The starting design is an 80-residue, three-helix minibinder against a carrier domain-containing protein from Ruminococcus sp. All structures and binding effects described here are computed, not measured.

Target: MTKETIKARLREMLSEIVEMDVNTIGDDDNFFDDLAFTSITVIQLFVSCQEEYGISMQEDVNLKNEITLNTIADLVLEKIEKQDAAKTDDAPASSAE

Starting design: SKAAEDLYKMLLFFFKEFKEEIKSKDPEEVIRMAERMLSELADVIEKEKNEGPREIYEEFYEEYKELKELYEEKLKEELQ

The two are predicted to dock like this:
């Protein structure tokens, strides 16, 4: 899973939410200030990310001034990596015998 | 469903953030902010085919409407 793969999926999700050519969105365009997206757009995208990747994004709603494709992709990747790390912490220690 | 529960929790989080943000705003600005949210919710309610998610959007529409009405009353009082 790479940041570029996640950004491609984010554009696909956005294409179902907004009426624009999502390929024209710059990776660092601010969703609110540059693109005039709404809070509902962000909510729908975040819910889609939670369903797609099996992660929780609720505590990051406070980052509204820093919402871009890059920052969302970084957050999604971070959440996926934390989820994967939590699974390995429960693995049996077979080589410690 | 999990999708409807996720939607509810996300809308609730945004609504709580909205309530904190408006505490420092003039009543006229709050009314404009609430009108924007009401318009966006009305649009998504019209388009949503699933009853569960649509009912959740409608619940928050009423919450923002109540806030708008509260601040309309505050603005009216300032004119006195």
């Amino acid at each position: 899973m790479t940041k570029e793969t996640i950004k491609a999926r984010l554009r696909e999700m956005l294409s179902e939410i907004v009426e624009m050519d999502v390929n024209t969105i710059g990776d660092d365009d601010n969703f609110f200030d540059d693109l005039a997206f709404t809070s509902i757009t962000v909510i729908q995208l975040f819910v889609s990310c939670q369903e797609e990747y099996g992660i929780s994004m609720q505590e990051d709603v406070n980052l509204k001034n820093e919402i871009t494709l890059n920052t969302i992709a970084d957050l999604v990747l971070e959440k996926i990596e934390k989820q994967d790390a939590a699974k390995t912490d429960d693995a049996p220690a077979s080589s410690a015998e | 469903s999990k999708a409807a529960e996720d939607l509810y929790k996300m809308l609730l989080f945004f609504f709580k953030e909205f309530k904190e943000e408006i505490k420092s705003k003039d009543p006229e600005e709050v009314i404009r902010m609430a009108e924007r949210m009401l318009s966006e919710l009305a649009d998504v309610i019209e388009k949503e085919k699933n009853e569960g998610p649509r009912e959740i959007y409608e619940e928050f529409y009423e919450e923002y409407k109540e806030l708008k009405e509260l601040y309309e009353e505050k603005l009216k009082e300032e004119l006195q």

On binder helix 1, Met10, Leu11 and Phe14 gather around target Ile43, while Phe13 and Phe14 rest on target Val61. On helix 2, Met37, Glu40 and Leu41 cover the target's Thr38 to Ile40 stretch. From helix 3, Tyr57 hydrogen-bonds to target Gln44. Each candidate is made from the best design so far and compared with it.

## Candidate 1: L7A/E21F

With L7A/E21F, predicted affinity is far lower. Binder Leu7 only grazes target Ile43 and Val47, and Glu21 has no steady partner. Shrinking one and making the other aromatic leaves no reliable pose, which such sparse contacts do not explain.

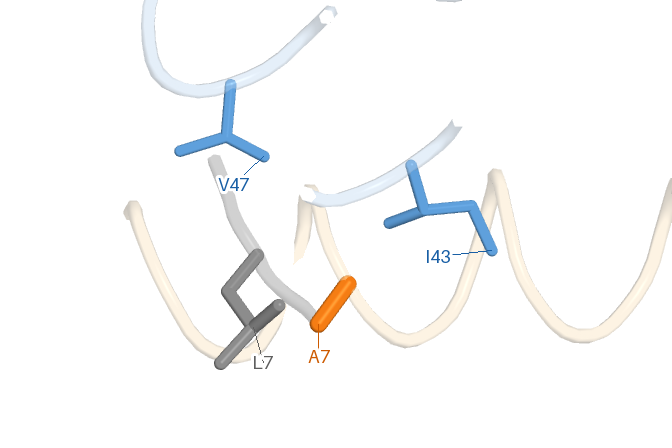
L7A beside target Ile43 and Val47, with the old side chain gray, the new one orange and target residues blue. These views use one predicted model apiece and draw its polar contacts as dashes; the discussion ignores those that don't recur across predictions.

## Candidate 2: L7W/F14W

L7W/F14W is expected to reduce affinity sharply. Binder Phe14 normally nestles among target Ser39, Val42, Ile43 and Val61. With tryptophan there and at position 7, the binder cannot be placed confidently, perhaps because the larger rings crowd the interface.

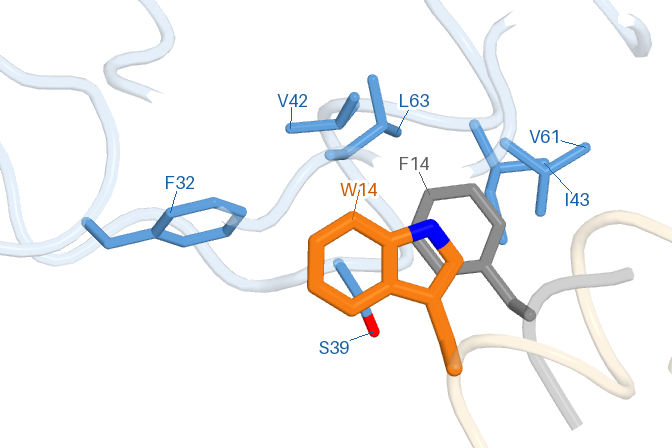
F14W amid target Phe32, Ser39, Val42, Ile43 and Val61.

## Candidate 3: E21K/K47R

E21K/K47R is far inferior by the score. Neither original binder residue touches the target steadily, yet the pose becomes uncertain. E21K reverses a charge while K47R preserves one, but the contacts offer no explanation.

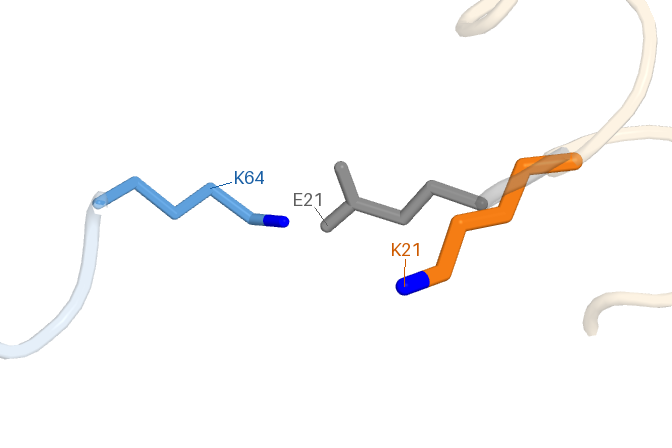
E21K near target Lys64, overlaid on the earlier pose.

## Candidate 4: M10N/L11M

After M10N/L11M, predicted binding is essentially unchanged. The shorter, polar binder Asn10 keeps target Ile43 and Gln58 but loses Phe46, while Met11 reaches target Ile40 as well as Ile43. Losses and gains may cancel, and the starting design stays.

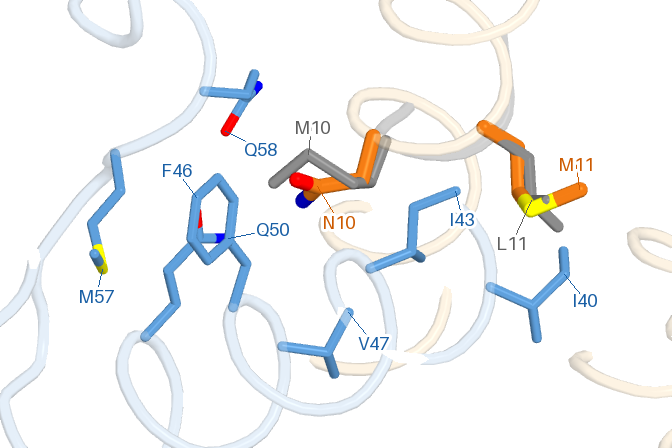
M10N/L11M with target Ile40, Ile43, Phe46 and Gln58.

## Candidate 5: E17R/M37I

The modelled interaction gets much weaker with E17R/M37I, and no dependable pose emerges. Binder Glu17 has no stable contact to lose, but Met37 lies against target Ser39 and Ile40. Branched isoleucine may fit there poorly, though the charge reversal could equally be responsible.

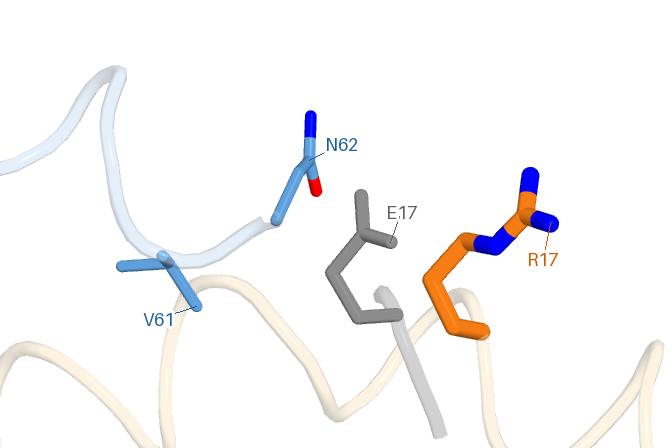
E17R near target Val61 and Asn62, overlaid on the earlier pose.

## Candidate 6: D6E/R36M

Predicted affinity is higher with D6E/R36M. Binder Asp6 sits near the like-charged target Glu51, whereas the longer Glu6 hydrogen-bonds to target Ser56 and lies against Gln58. Binder Met36 settles on target Thr38, where arginine only brushed Phe37. These gains plausibly outweigh the lost hydrogen bond from binder Tyr57 to target Gln44. This becomes the best design so far.

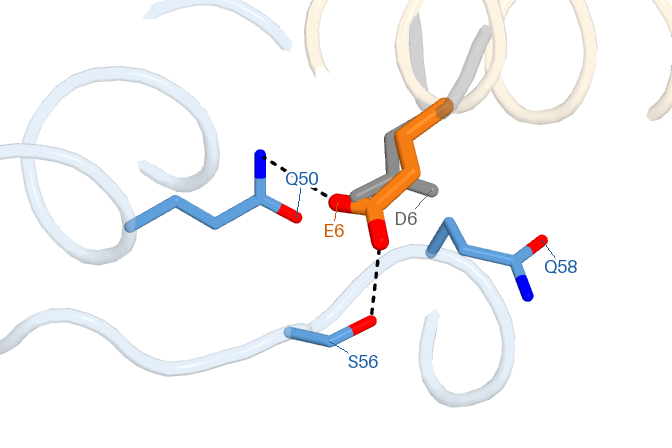
D6E with target Gln50, Ser56 and Gln58, the old binder overlaid on the new pose.

## Candidate 7: E40K/Y57R

With E40K/Y57R, predicted binding is greatly reduced. Binder Glu40 rests on target Thr38 and Ile40, and Tyr57 skims target Ile43. Their replacements leave the pose unresolved, possibly because positive charges suit this partly hydrophobic patch badly.

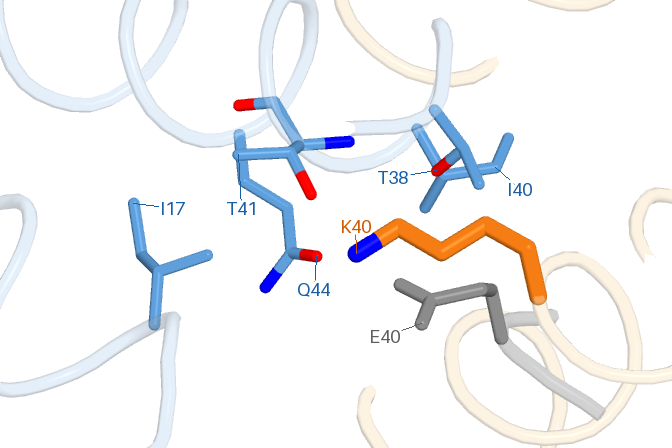
E40K near target Thr38, Ile40 and Thr41, overlaid on the earlier pose.

## Candidate 8: E6R/L7W

E6R/L7W gives a much weaker modelled interaction, with no trustworthy pose. It removes the binder carboxylate that bonds to target Ser56 and puts a bulky ring near target Ile43 and Val47. Either change could account for the result.

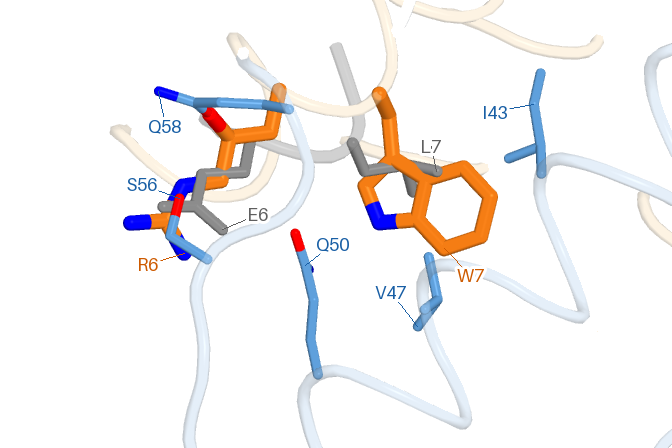
E6R/L7W with target Ile43, Val47, Ser56 and Gln58.

## Candidate 9: L7F/M10V

For L7F/M10V, predicted affinity is much lower. Binder Phe7 meets target Val47, but the short Val10 lacks methionine's reach to target Gln58 and Val61. The binder shifts, pulling its Phe14 off target Val61 and its Met36 off target Thr38. The new contacts apparently cannot compensate.

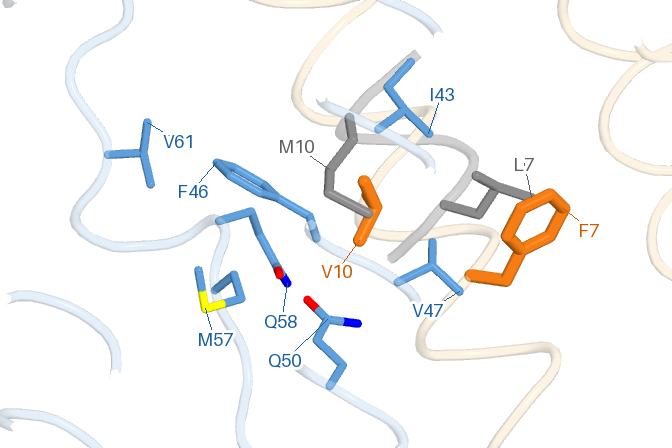
L7F/M10V with target Ile43, Phe46, Val47, Gln58 and Val61.

## Candidate 10: L11I/Y57W

L11I/Y57W is expected to enhance affinity. Binder Ile11 keeps leucine's contact with target Ile43. Trp57 lies against both target Ile40 and Ile43, where tyrosine made only a glancing contact. The broader ring probably buries more hydrophobic surface, although its effect is not isolated. Both substitutions carry forward.

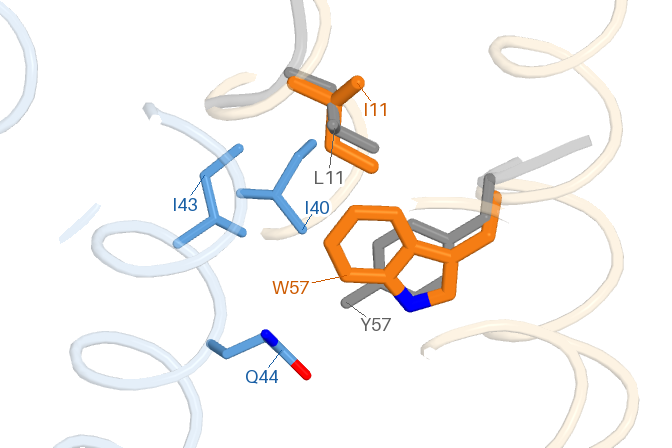
L11I/Y57W with target Ile40, Ile43 and Gln44.

## Candidate 11: M37H/E40D

The modelled interaction gets stronger with M37H/E40D. Binder His37 leans on target Thr38, where methionine touched Ile40. The shorter binder Asp40 retains glutamate's hydrogen bond to target Thr38 and its contact with Ile40. Binder Lys47 also gains a hydrogen bond to the backbone of target Glu16. Compact polar groups may suit the loop around Thr38, and this is now the best design so far.

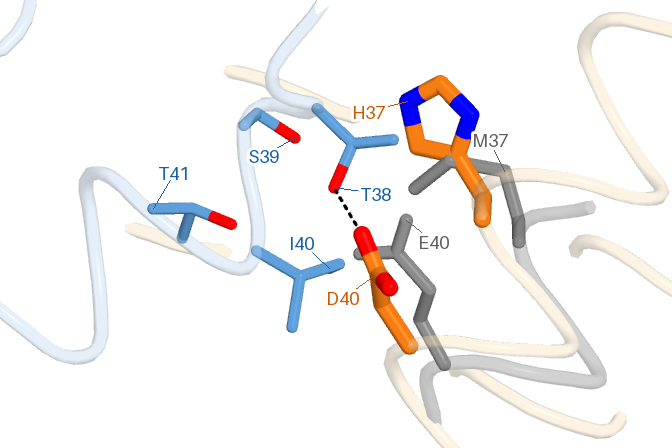
M37H/E40D with target Thr38, Ser39, Ile40 and Thr41.

## Candidate 12: I11F/F14W

I11F/F14W is expected to reduce affinity substantially. Binder Phe11 adds a contact with target Ile40, but Trp14 loses target Val61. Hydrogen bonds from binder Glu6 and Lys47 also disappear, suggesting that added bulk in the center disturbs the edges.

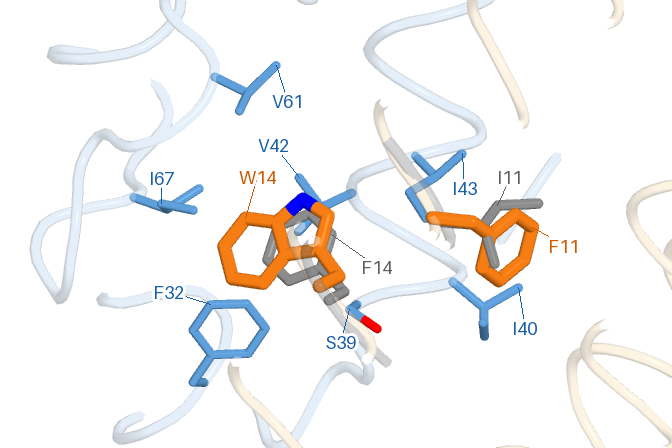
I11F/F14W with target Phe32, Ile40, Val42, Ile43 and Val61.

## Candidate 13: F14L/L41A

By the score, F14L/L41A is far inferior. Binder Leu14 no longer reaches target Phe32 or Val42 as phenylalanine does, and Ala41 scarcely meets target Ile40, which leucine covers. Both substitutions remove hydrophobic bulk and probably leave the interface underfilled.

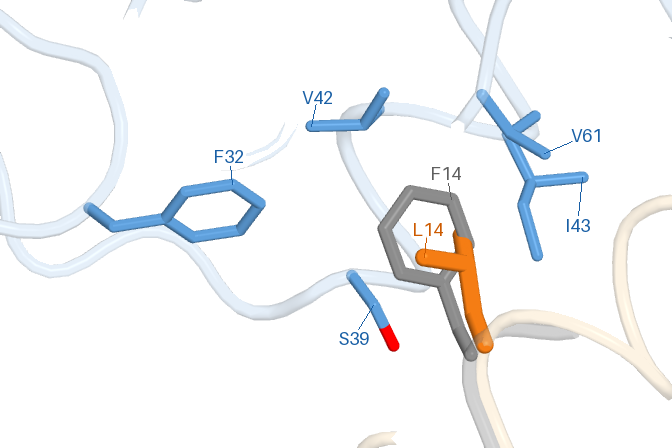
F14L amid target Phe32, Ser39, Val42, Ile43 and Val61.

## Candidate 14: F14V/H37V

Predicted binding is heavily reduced by F14V/H37V. Binder Val14 keeps target Ile43 and Val61 and picks up Leu63, but loses Phe32, Ser39 and Val42. Binder Val37 leaves target Thr38. The pose shifts and binder Glu6 loses its hydrogen bonds, consistent with a lost anchor.

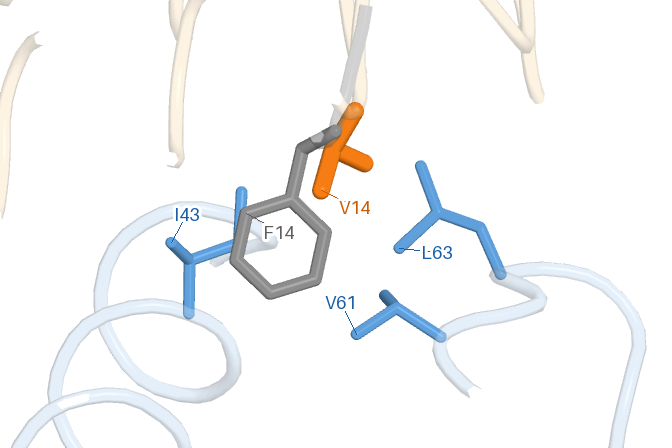
F14V with target Ile43, Val61 and Leu63, the old binder overlaid on the new pose.

## Candidate 15: K9F/K47M

K9F/K47M leaves predicted affinity about the same. Binder Phe9 rests on target Gln58, which lysine only brushes, while Met47 cannot keep the hydrogen bond to target Glu16's backbone. These effects may offset each other or both be minor. Neither substitution is kept.

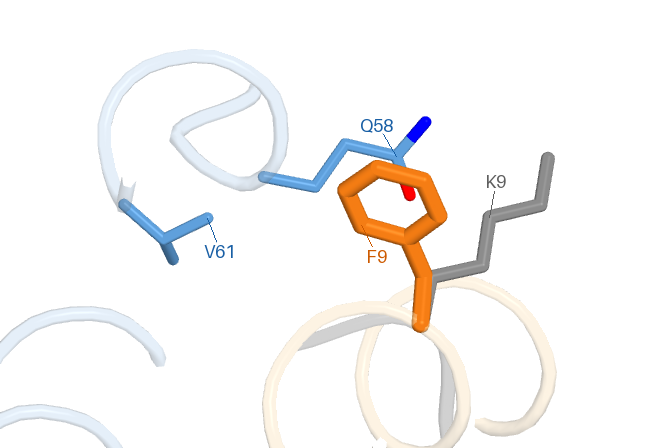
K9F near target Gln58 and Val61.

## Candidate 16: M10N/H37S

With M10N/H37S, the modelled interaction gets far weaker. Binder Asn10 only skims target Ile43, Phe46 and Gln58, and Ser37 loosens the contact with target Thr38. Binder Phe14 also slips off target Val61. Since M10N was tolerated alongside L11M in the starting design, the loss may reflect H37S or the changed surroundings.

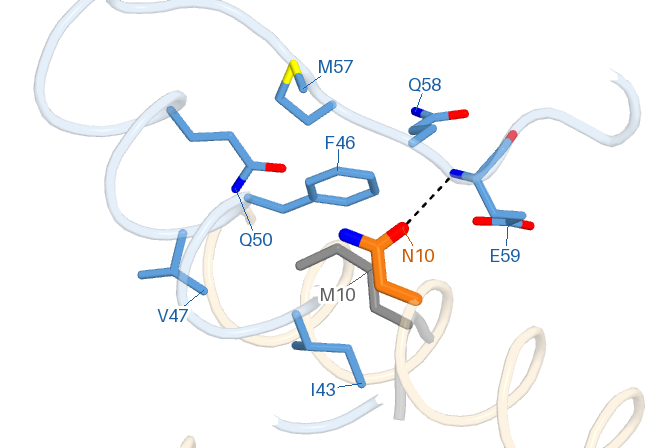
M10N with target Ile43, Phe46, Gln50 and Gln58.

## Candidate 17: A3M/K9N

Predicted binding barely changes with A3M/K9N. Binder Met3 just reaches target Glu51, which alanine does not, and Asn9 forms a hydrogen bond to target Gln58. Such a peripheral bond may simply replace one to water. The best design so far stands.

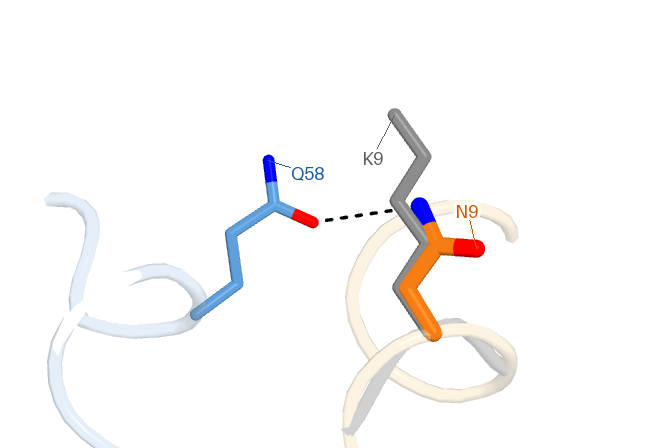
K9N beside target Gln58.

## Candidate 18: F13T/K47R

F13T/K47R is roughly equal by the score and is not adopted. Binder Thr13 keeps phenylalanine's contact with target Val61 but loses Asn62. Binder Arg47 hydrogen-bonds to target Gln44 in place of Glu16. Its tolerance here hints that E21K drove the loss in candidate 3, although the backgrounds differ.

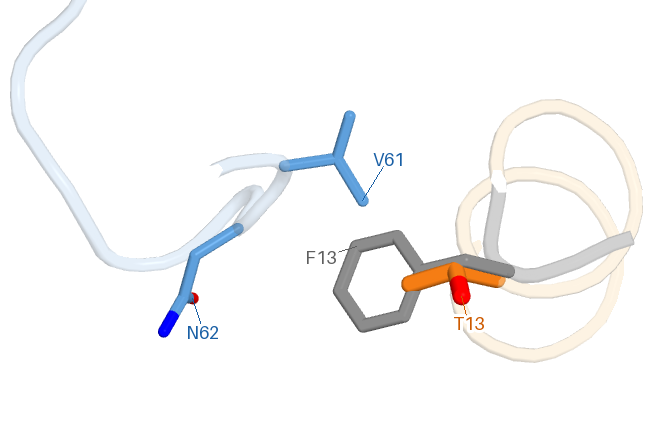
F13T with target Val61 and Asn62.

## What the target wants

The best design overall is candidate 11, carrying D6E/L11I/R36M/M37H/E40D/Y57W. Its predicted affinity is far higher than the starting design's, and its interface is modelled with confidence.

Final design: SKAAEELYKMILFFFKEFKEEIKSKDPEEVIRMAEMHLSDLADVIEKEKNEGPREIWEEFYEEYKELKELYEEKLKEELQ

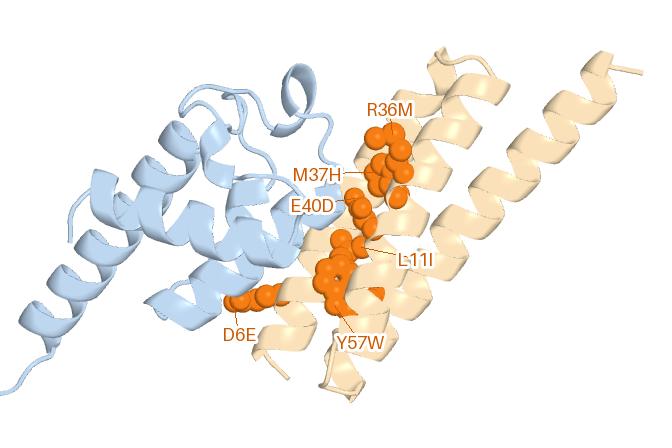
The final complex, with the target pale blue, the binder pale orange and substituted side chains as orange spheres.

The predictions favor a closely fitted hydrophobic center over target Ile40, Ile43, Phe46 and Val61. On the binder, this means phenylalanine at 14, a long flexible methionine at 10, medium aliphatic residues at 11 and 41, and a broad tryptophan at 57.

At the edges, they favor binder Glu6 reaching target Gln50 and Ser56, with Met36, His37 and Asp40 gathered around target Thr38. Binder positions 3, 9, 13 and 47 appear more permissive, and extra contacts there bring no clear predicted gain.

The changes to avoid are enlarging or shrinking binder Phe14, replacing Leu7 with alanine or an aromatic residue, and turning the binder's acidic residues at 6, 17, 21 or 40 positive. All accompany large predicted losses, but because every substitution came in a pair, blame for any single one remains an inference.